# Designing a nanobody against a cyanobacterial aspartyl protease

The site on this aspartyl protease from Cyanobacteriota mixes acidic and nonpolar side chains across strands, loops and a helix. A binder has to cover the nonpolar surface without stripping water from carboxylates and leaving them unpartnered. The binder here is a nanobody, numbered sequentially along its chain rather than by an antibody scheme. All structures and binding outcomes are computed, and none is measured.

Target sequence, possibly a single domain: MIHGYFGDEGQLFFEVELISADGLNMPVDTLLDTGFTGFMAINKQDLDALNWEFISEQRMRTAQGIKIFDIYLGKVILDNQEYEIPVYAGDQLTEILLGSRWLEFLPLVVNFQAGILTLG

Starting nanobody, the first running best: QVQLVESGGGSVQAGGSLRLSCAASGSISSIRYMGWFRQAPGKEREGVAALRTSSGKTYYANSVKGRFTVSLDNAKNTVYLQMNSLKPEDTALYYCAAFRRIRGLWNSASNVDYWGQGTQVTVSA

This is the structural model for those sequences.
Amino acid sequence: MIHGYFGDEGQLFFEVELISADGLNMPVDTLLDTGFTGFMAINKQDLDALNWEFISEQRMRTAQGIKIFDIYLGKVILDNQEYEIPVYAGDQLTEILLGSRWLEFLPLVVNFQAGILTLG
Amino acid sequence: QVQLVESGGGSVQAGGSLRLSCAASGSISSIRYMGWFRQAPGKEREGVAALRTSSGKTYYANSVKGRFTVSLDNAKNTVYLQMNSLKPEDTALYYCAAFRRIRGLWNSASNVDYWGQGTQVTVSA
């Protein structure tokens, strides 16, 4: 189970780590976005430092229409466990997104009144 | 407002060591990351080392991993950078940095909310 924190505008943030292809651990703060149905989305500009292997392109429906994303085989540490996951990469992302695919097996608890935010 | 004051810079021959200090004061409770960036003449600021204040975990650029150690003294709100086995390419102006969260990768200067004034480190051959 990991504890997140609320942003100033009510965002749901979780601290995780990425592992580069060279084995370098990199801390990131992810924005939980239940409207994103994958595991993780990242800006393409961040890929140069990660050197992850390209898998494919995929079309994805978003609020702004159908967008094409490059998919990379990424590694993330969440709750001290390492996961190898498909990571969507796009041009216009200003946040690293944590998607709803995690919620298929990690319970999300959100209680603004009590100040509780947990995943897992 | 957070204020960051660096000290410990100076000149040293290659292979030598230096220890940088950065005292933090002000509204520091919202700071989730503290660390060090550096800027050589004509280059952009690059992340050197950082720690996540919630866990104490540390992160390093590949170029300094194994030679530099970042640490935090919570009682004094002071972050340190121990620099060993210094090389001429480590010559730069070193900045203490503090930030509330990472928006992308940790080593980007765009994440930093508060900068120190910088302290010069010069490593001669």

## 1. Y to L at position 59 and R to H at position 100

Binder Y59, in CDR2, hydrogen-bonds to target E17 and lies against E17, N25 and P27. Binder R100, in CDR3, forms a salt bridge with target D8. With both mutations, binding is expected to fall sharply relative to the running best.

The variant has no reliable modelled pose. Leucine lacks the hydroxyl and histidine is mostly neutral, so either could lose an acidic partner, but their effects cannot be separated.

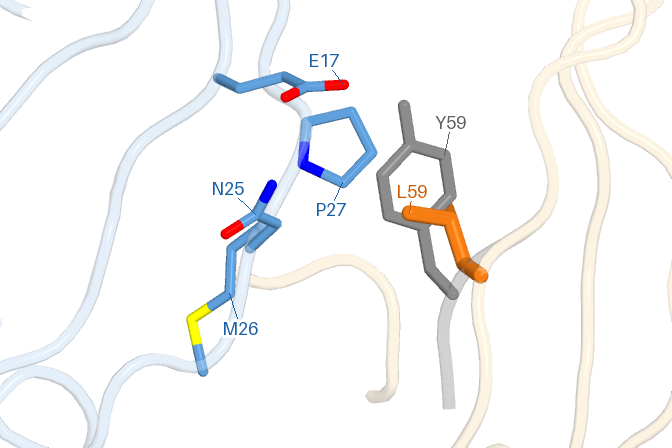
Y to L at position 59 beside target E17, N25, M26 and P27, with the old side chain gray, the new one orange and target residues blue. Only one of the repeated predictions is pictured each time, with dashes for its possible hydrogen bonds; the text goes by what most predictions agree on, which may be fewer bonds.

## 2. I to L at position 102

Binder I102, in CDR3, rests on target P27 and V28, and its backbone hydrogen-bonds to D29. Here leucine raises predicted binding and is carried forward.

L102 keeps those contacts and adds a backbone-to-backbone hydrogen bond with target D29. Binder Y33 shifts from target D29 to E15, and binder L105 reaches target L50. Moving the branch away from the backbone may let the loop settle against the strand.

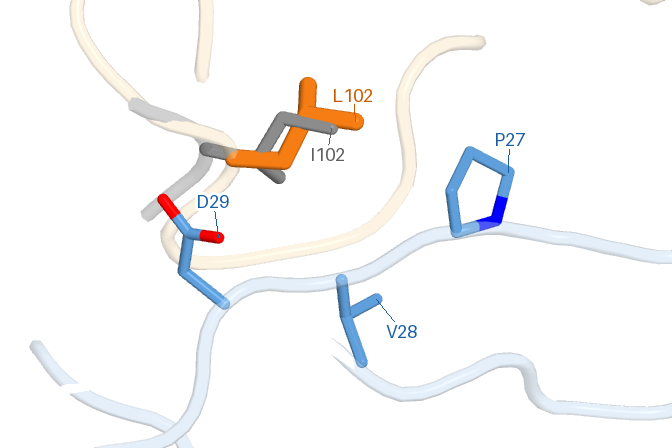
I to L at position 102, with target P27, V28 and D29.

## 3. S to Q at position 108

Binder S108, in CDR3, only grazes target D46. Given glutamine, the binder is predicted to bind better, and this variant becomes the running best.

Q108 packs against target A49. The longer polar side chain probably bridges a gap to the helix that serine leaves open.

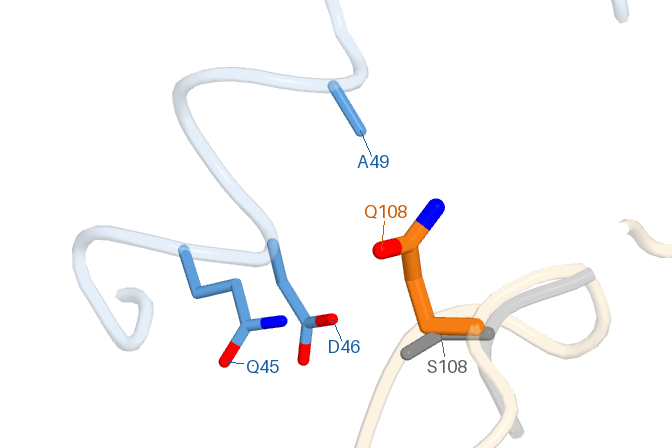
S to Q at position 108, with target Q45, D46 and A49.

## 4. K to Y at position 57 and G to F at position 104

Binder K57, in CDR2, forms a salt bridge with target E17, while G104, in CDR3, skims target P27, V28, D46 and I96. With this pair, binding is expected to drop far below the running best.

Y57 lies on target P27, and F104 meets target N43, Q45 and T94. Binder Y33 and L102 lose P27, and Y59 loses its hydrogen bond to target E17. The new rings appear to displace existing contacts, though this variant cannot apportion the blame.

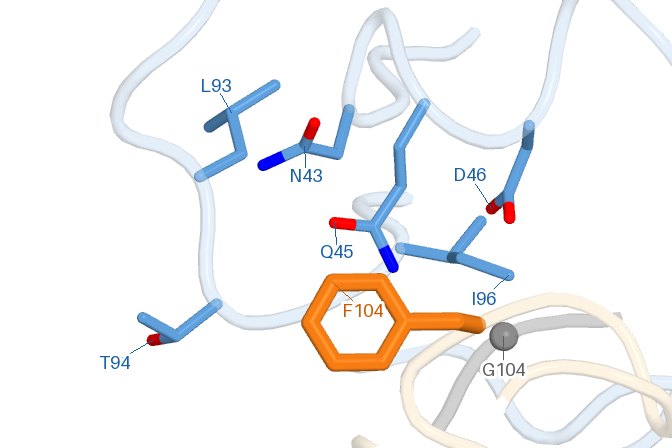
G to F at position 104, with target N43, Q45, D46, T94 and I96.

## 5. L to Y at position 105

Binder L105, in CDR3, sits against target M26, D46 and L50, between strand and helix. Here tyrosine greatly lowers predicted binding.

No dependable pose emerges. A rigid ring with a polar tip may be too long for this largely nonpolar recess.

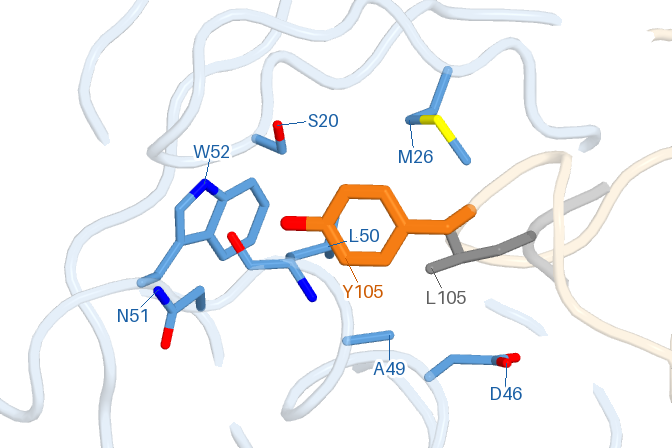
L to Y at position 105, laid onto the earlier design's pose, with target M26, D46, A49 and L50.

## 6. W to F at position 106

Binder W106, in CDR3, covers target M26 and P27. Given phenylalanine, the binder is predicted to bind about as well, so the running best stands.

F106 covers the same residues, suggesting that the smaller ring suffices. Binder Y59 gains packing on target E17 and N25, while L102 loses a backbone hydrogen bond to target D29.

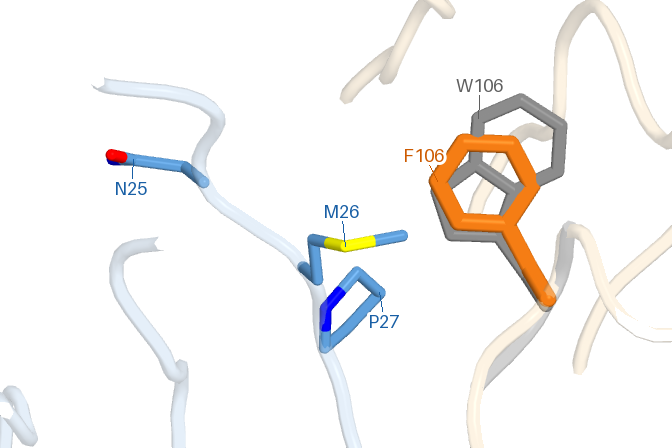
W to F at position 106, with target N25, M26 and P27.

## 7. L to A at position 102

Binder L102 packs against target P27 and V28 and binds D29 through its backbone. With alanine, binding is expected to decrease relative to the running best.

A102 retains V28 and the backbone hydrogen bonds but no longer reaches P27. Side-chain coverage of the proline therefore seems to matter in its own right.

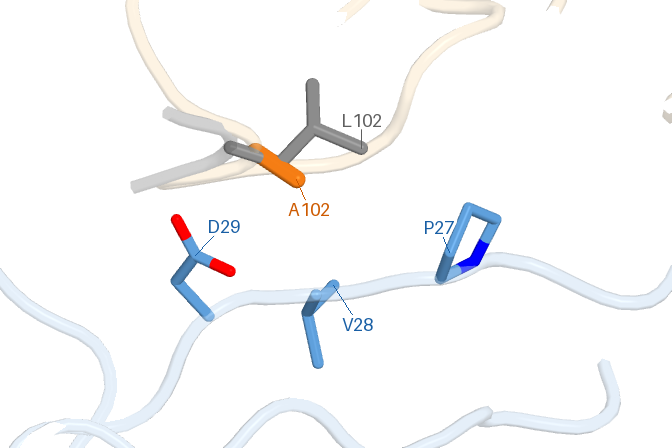
L to A at position 102, with target P27, V28 and D29.

## 8. L to M at position 105

Binder L105 occupies the space bounded by target M26, D46 and L50. Here methionine lowers predicted binding.

M105 keeps these neighbours and adds target L18 and A49, but binder N111 loses its hydrogen bond to target D46. The longer, more flexible chain may gain reach at the expense of the loop's fit.

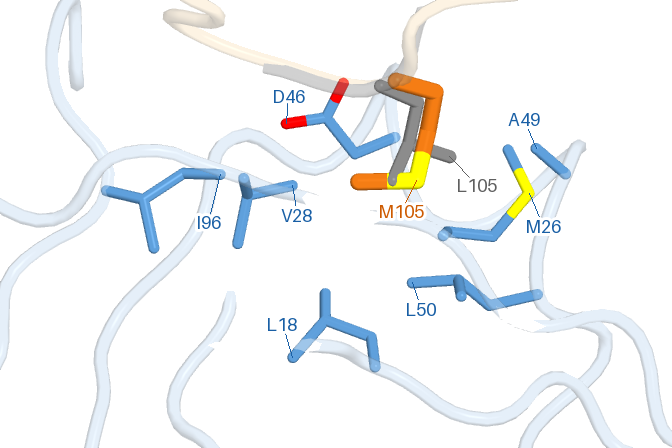
L to M at position 105, with target L18, M26, D46, A49 and L50.

## 9. L to F at position 105

The mutation again replaces the binder leucine touching target M26, D46 and L50. Given phenylalanine, the binder is predicted to bind worse.

F105 also reaches target L18, V28 and A49, and new salt bridges form elsewhere. However, binder N107 leaves target M26, and binder N111 again releases target D46. Extra bulk probably shifts the loop, so broader contact need not mean a better fit.

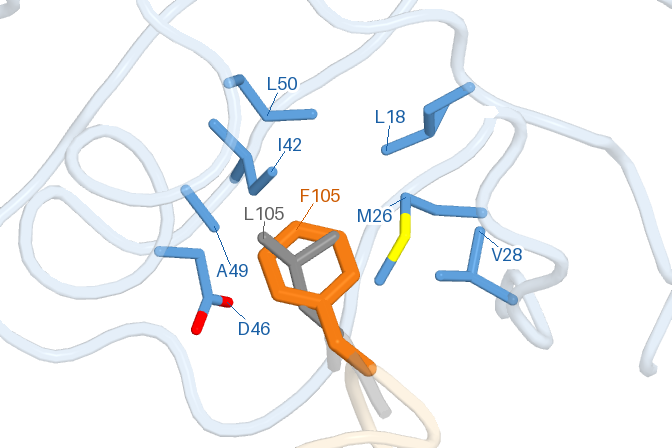
L to F at position 105, with target L18, M26, V28, D46, A49 and L50.

## 10. K to L at position 57

Binder K57 pairs with target E17. With leucine, binding is expected to stay about level, and the running best is unchanged.

L57 makes no persistent target contact. The salt bridge seems dispensable, perhaps because water competes for the charges.

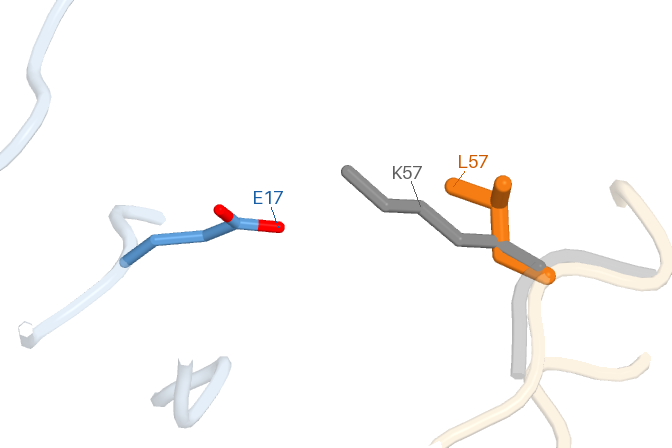
K to L at position 57, with target E17.

## 11. G to F at position 104

Binder G104 lies lightly against target P27, V28, D46 and I96. Here phenylalanine alone sharply lowers predicted binding.

F104 only brushes those residues and target T94, while binder N111 loses its bond to target D46. The loop may need glycine's small size or backbone freedom. This mutation could account for the loss in variant 4 by itself.

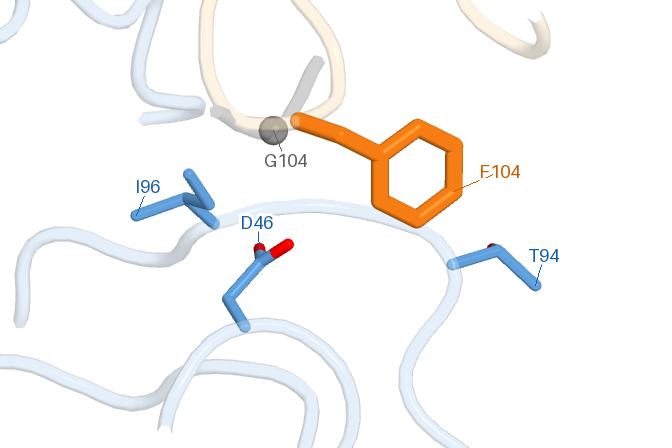
G to F at position 104, with target D46, T94 and I96.

## 12. Y to H at position 33

Binder Y33, in CDR1, hydrogen-bonds to target E15 and rests on P27. Given histidine, the binder is expected to bind worse.

H33 preserves both interactions, so the contacts do not explain the decline. A smaller, more polar ring may cover the proline less well.

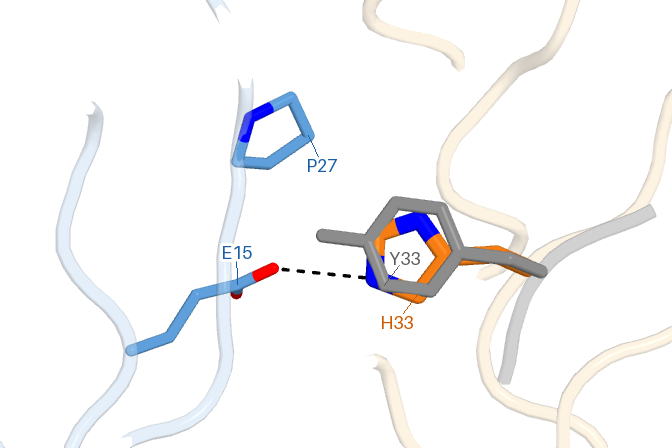
Y to H at position 33, with target E15 and P27.

## 13. G to K at position 104

Binder G104 makes only glancing contact with target P27, V28, D46 and I96. With lysine, binding is expected to fall steeply relative to the running best.

K104 forms no salt bridge with nearby target D46, and binder N111 loses its bond to that residue. Since a flexible cation fares as poorly as a ring, the constraint is probably space or backbone geometry.

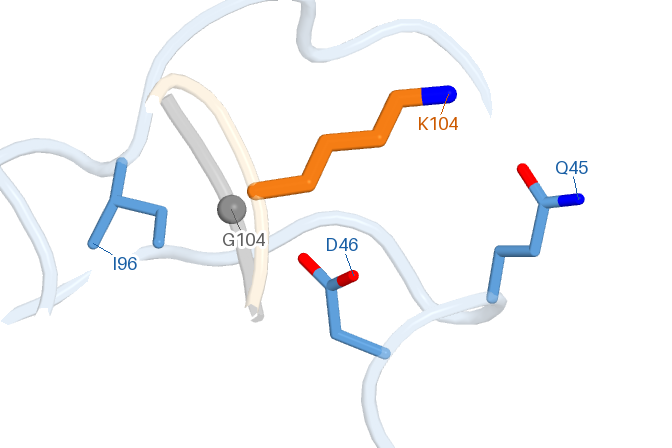
G to K at position 104, with target Q45, D46 and I96.

## 14. W to F at position 106 and N to T at position 107

In CDR3, binder W106 lies on target M26 and P27, and N107 on M26. Here the pair raises predicted binding, and both mutations join the running best.

F106 retains its partners, while T107 only grazes target M26 and A49. Binder S110 gains a hydrogen bond to target Q45, and binder R32 a salt bridge to target E15. Phenylalanine alone is neutral in variant 6, which points to threonine or the combination, possibly acting through loop shape.

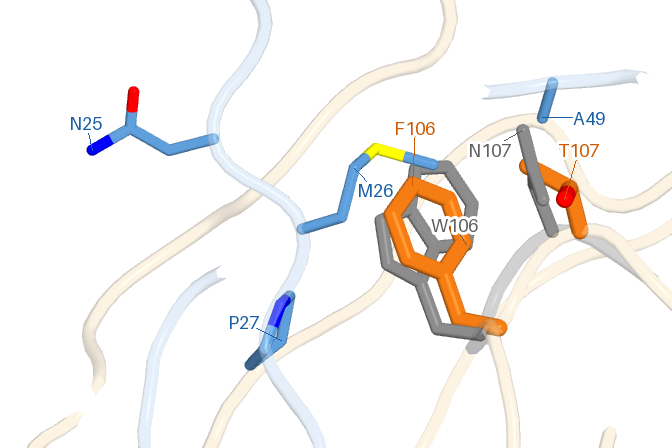
W to F at position 106 and N to T at position 107, with target N25, M26, P27 and A49.

## 15. Y to W at position 59 and G to Y at position 104

Binder Y59 hydrogen-bonds to target E17 and packs against E17, N25 and P27, while G104 skims target P27, V28, D46 and I96. Given both mutations, the binder is predicted to bind worse.

W59 keeps the hydrogen bond but packs only on P27, and Y104 meets target N43 and Q45. Binder Y33 leaves target E15 and P27 for D29. Replacing glycine is a plausible cause, although tryptophan's effect is unresolved.

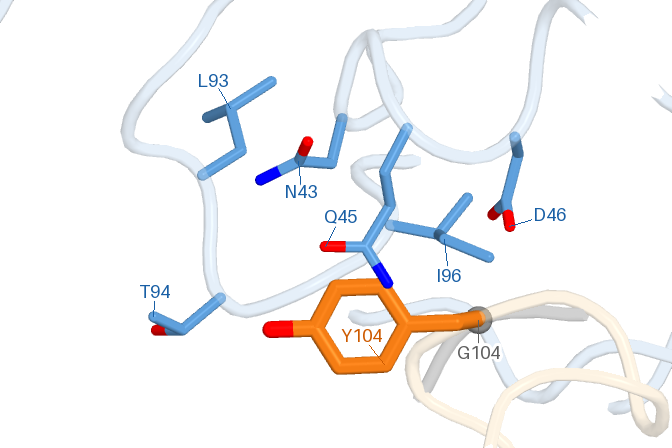
G to Y at position 104, with target N43, Q45, D46, T94 and I96.

## 16. R to F at position 101 and G to Y at position 104

Binder R101, in CDR3, lies against target F13 and D29 and forms a salt bridge with E95. Binder G104 lightly touches target P27, V28, D46 and I96. With these mutations, binding is expected to sink far below the running best.

F101 keeps only F13, although binder R103 picks up target E95. Y104 presses on target Q45 and D46, which lose their hydrogen bonds from binder S110 and N111. Disturbed helix contacts and the missing arginine may both contribute.

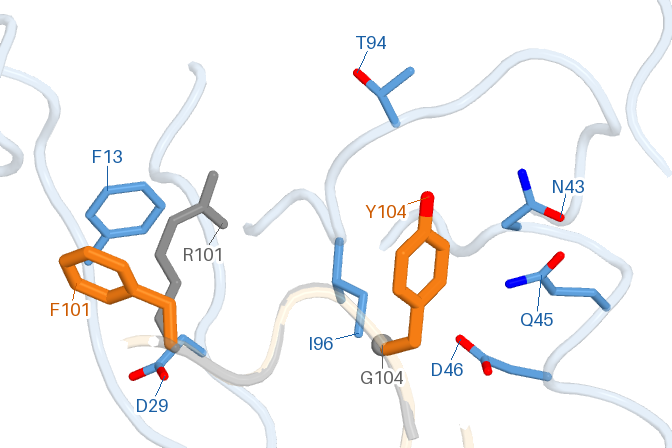
G to Y at position 104 and R to F at position 101, with target F13, D29, Q45 and D46.

## 17. L to R at position 105

Binder L105 packs against target M26, D46 and L50, and its backbone now hydrogen-bonds to D46. Here arginine greatly lowers predicted binding.

R105 retains only M26 and makes no salt bridge to D46, while binder R32 and Y33 lose their bonds to target E15. Despite the neighbouring acid, this recess seems to need a compact nonpolar group.

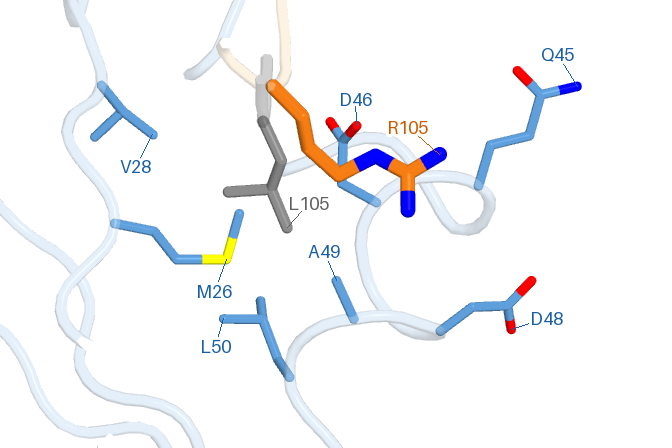
L to R at position 105, with target M26, V28, D46, A49 and L50.

## 18. Y to L at position 59 and L to Y at position 102

Binder Y59 spans target E17, N25 and P27, hydrogen-bonding to E17. Binder L102 covers target P27 and V28 and binds D29 through its backbone. Given both mutations, the binder is predicted to bind much worse.

The pose is too uncertain to interpret. Tyrosine may crowd the strand, but leucine at 59 also appears in variant 1, which likewise lacks a reliable pose. Neither mutation is tested alone.

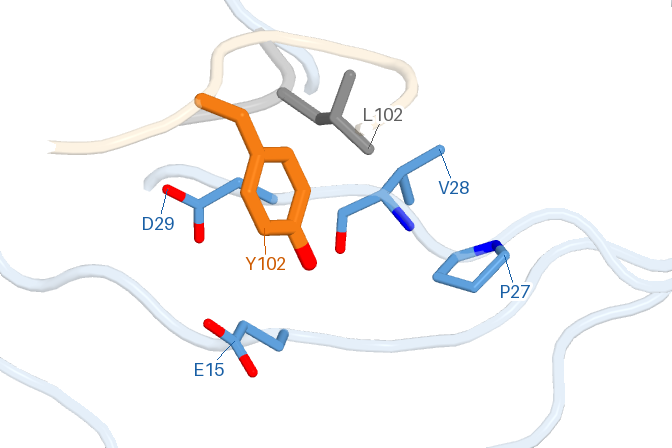
L to Y at position 102, with target E15, P27, V28 and D29.

## The final design

Variant 14 is the best overall, carrying I to L at position 102, S to Q at 108, W to F at 106 and N to T at 107. It is predicted to bind far better than the start, with a confidently modelled interface.

Final sequence: QVQLVESGGGSVQAGGSLRLSCAASGSISSIRYMGWFRQAPGKEREGVAALRTSSGKTYYANSVKGRFTVSLDNAKNTVYLQMNSLKPEDTALYYCAAFRRLRGLFTQASNVDYWGQGTQVTVSA

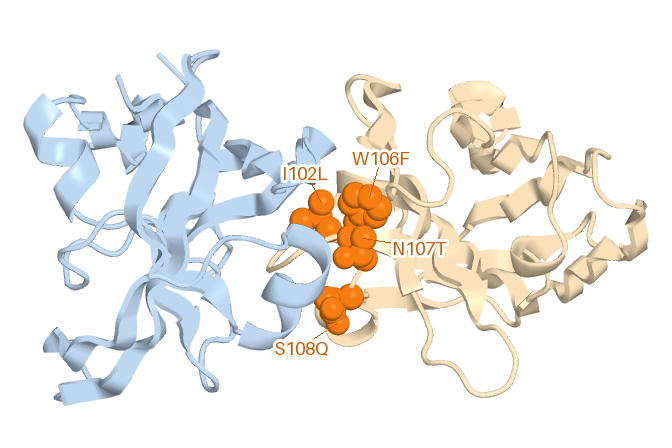
The final complex, with the target pale blue, the binder pale orange and side chains that differ from the start as orange spheres.

## What this target wants

The predictions favor close nonpolar coverage of target M26, P27 and V28. Leucine suits binder position 102, where the backbone also pairs with target D29, and position 105, which bridges to target L50. Either tryptophan or phenylalanine serves at 106, with phenylalanine preferred alongside threonine at 107.

Polar partners surround this core. Binder Q108, S110 and N111 hydrogen-bond to the helix at target Q45 and D46. Binder R32, R52 and Y33 engage target E15, with tyrosine preferred over histidine at 33. Binder Y59 and R101 look worth keeping, though they are only ever mutated in pairs, whereas the charge at 57 appears optional.

The predictions argue against replacing glycine at 104 with a large side chain, shrinking 102 to alanine, or putting longer, aromatic or charged groups at 105. Added contacts deserve caution whenever they cost the hydrogen bond between binder N111 and target D46.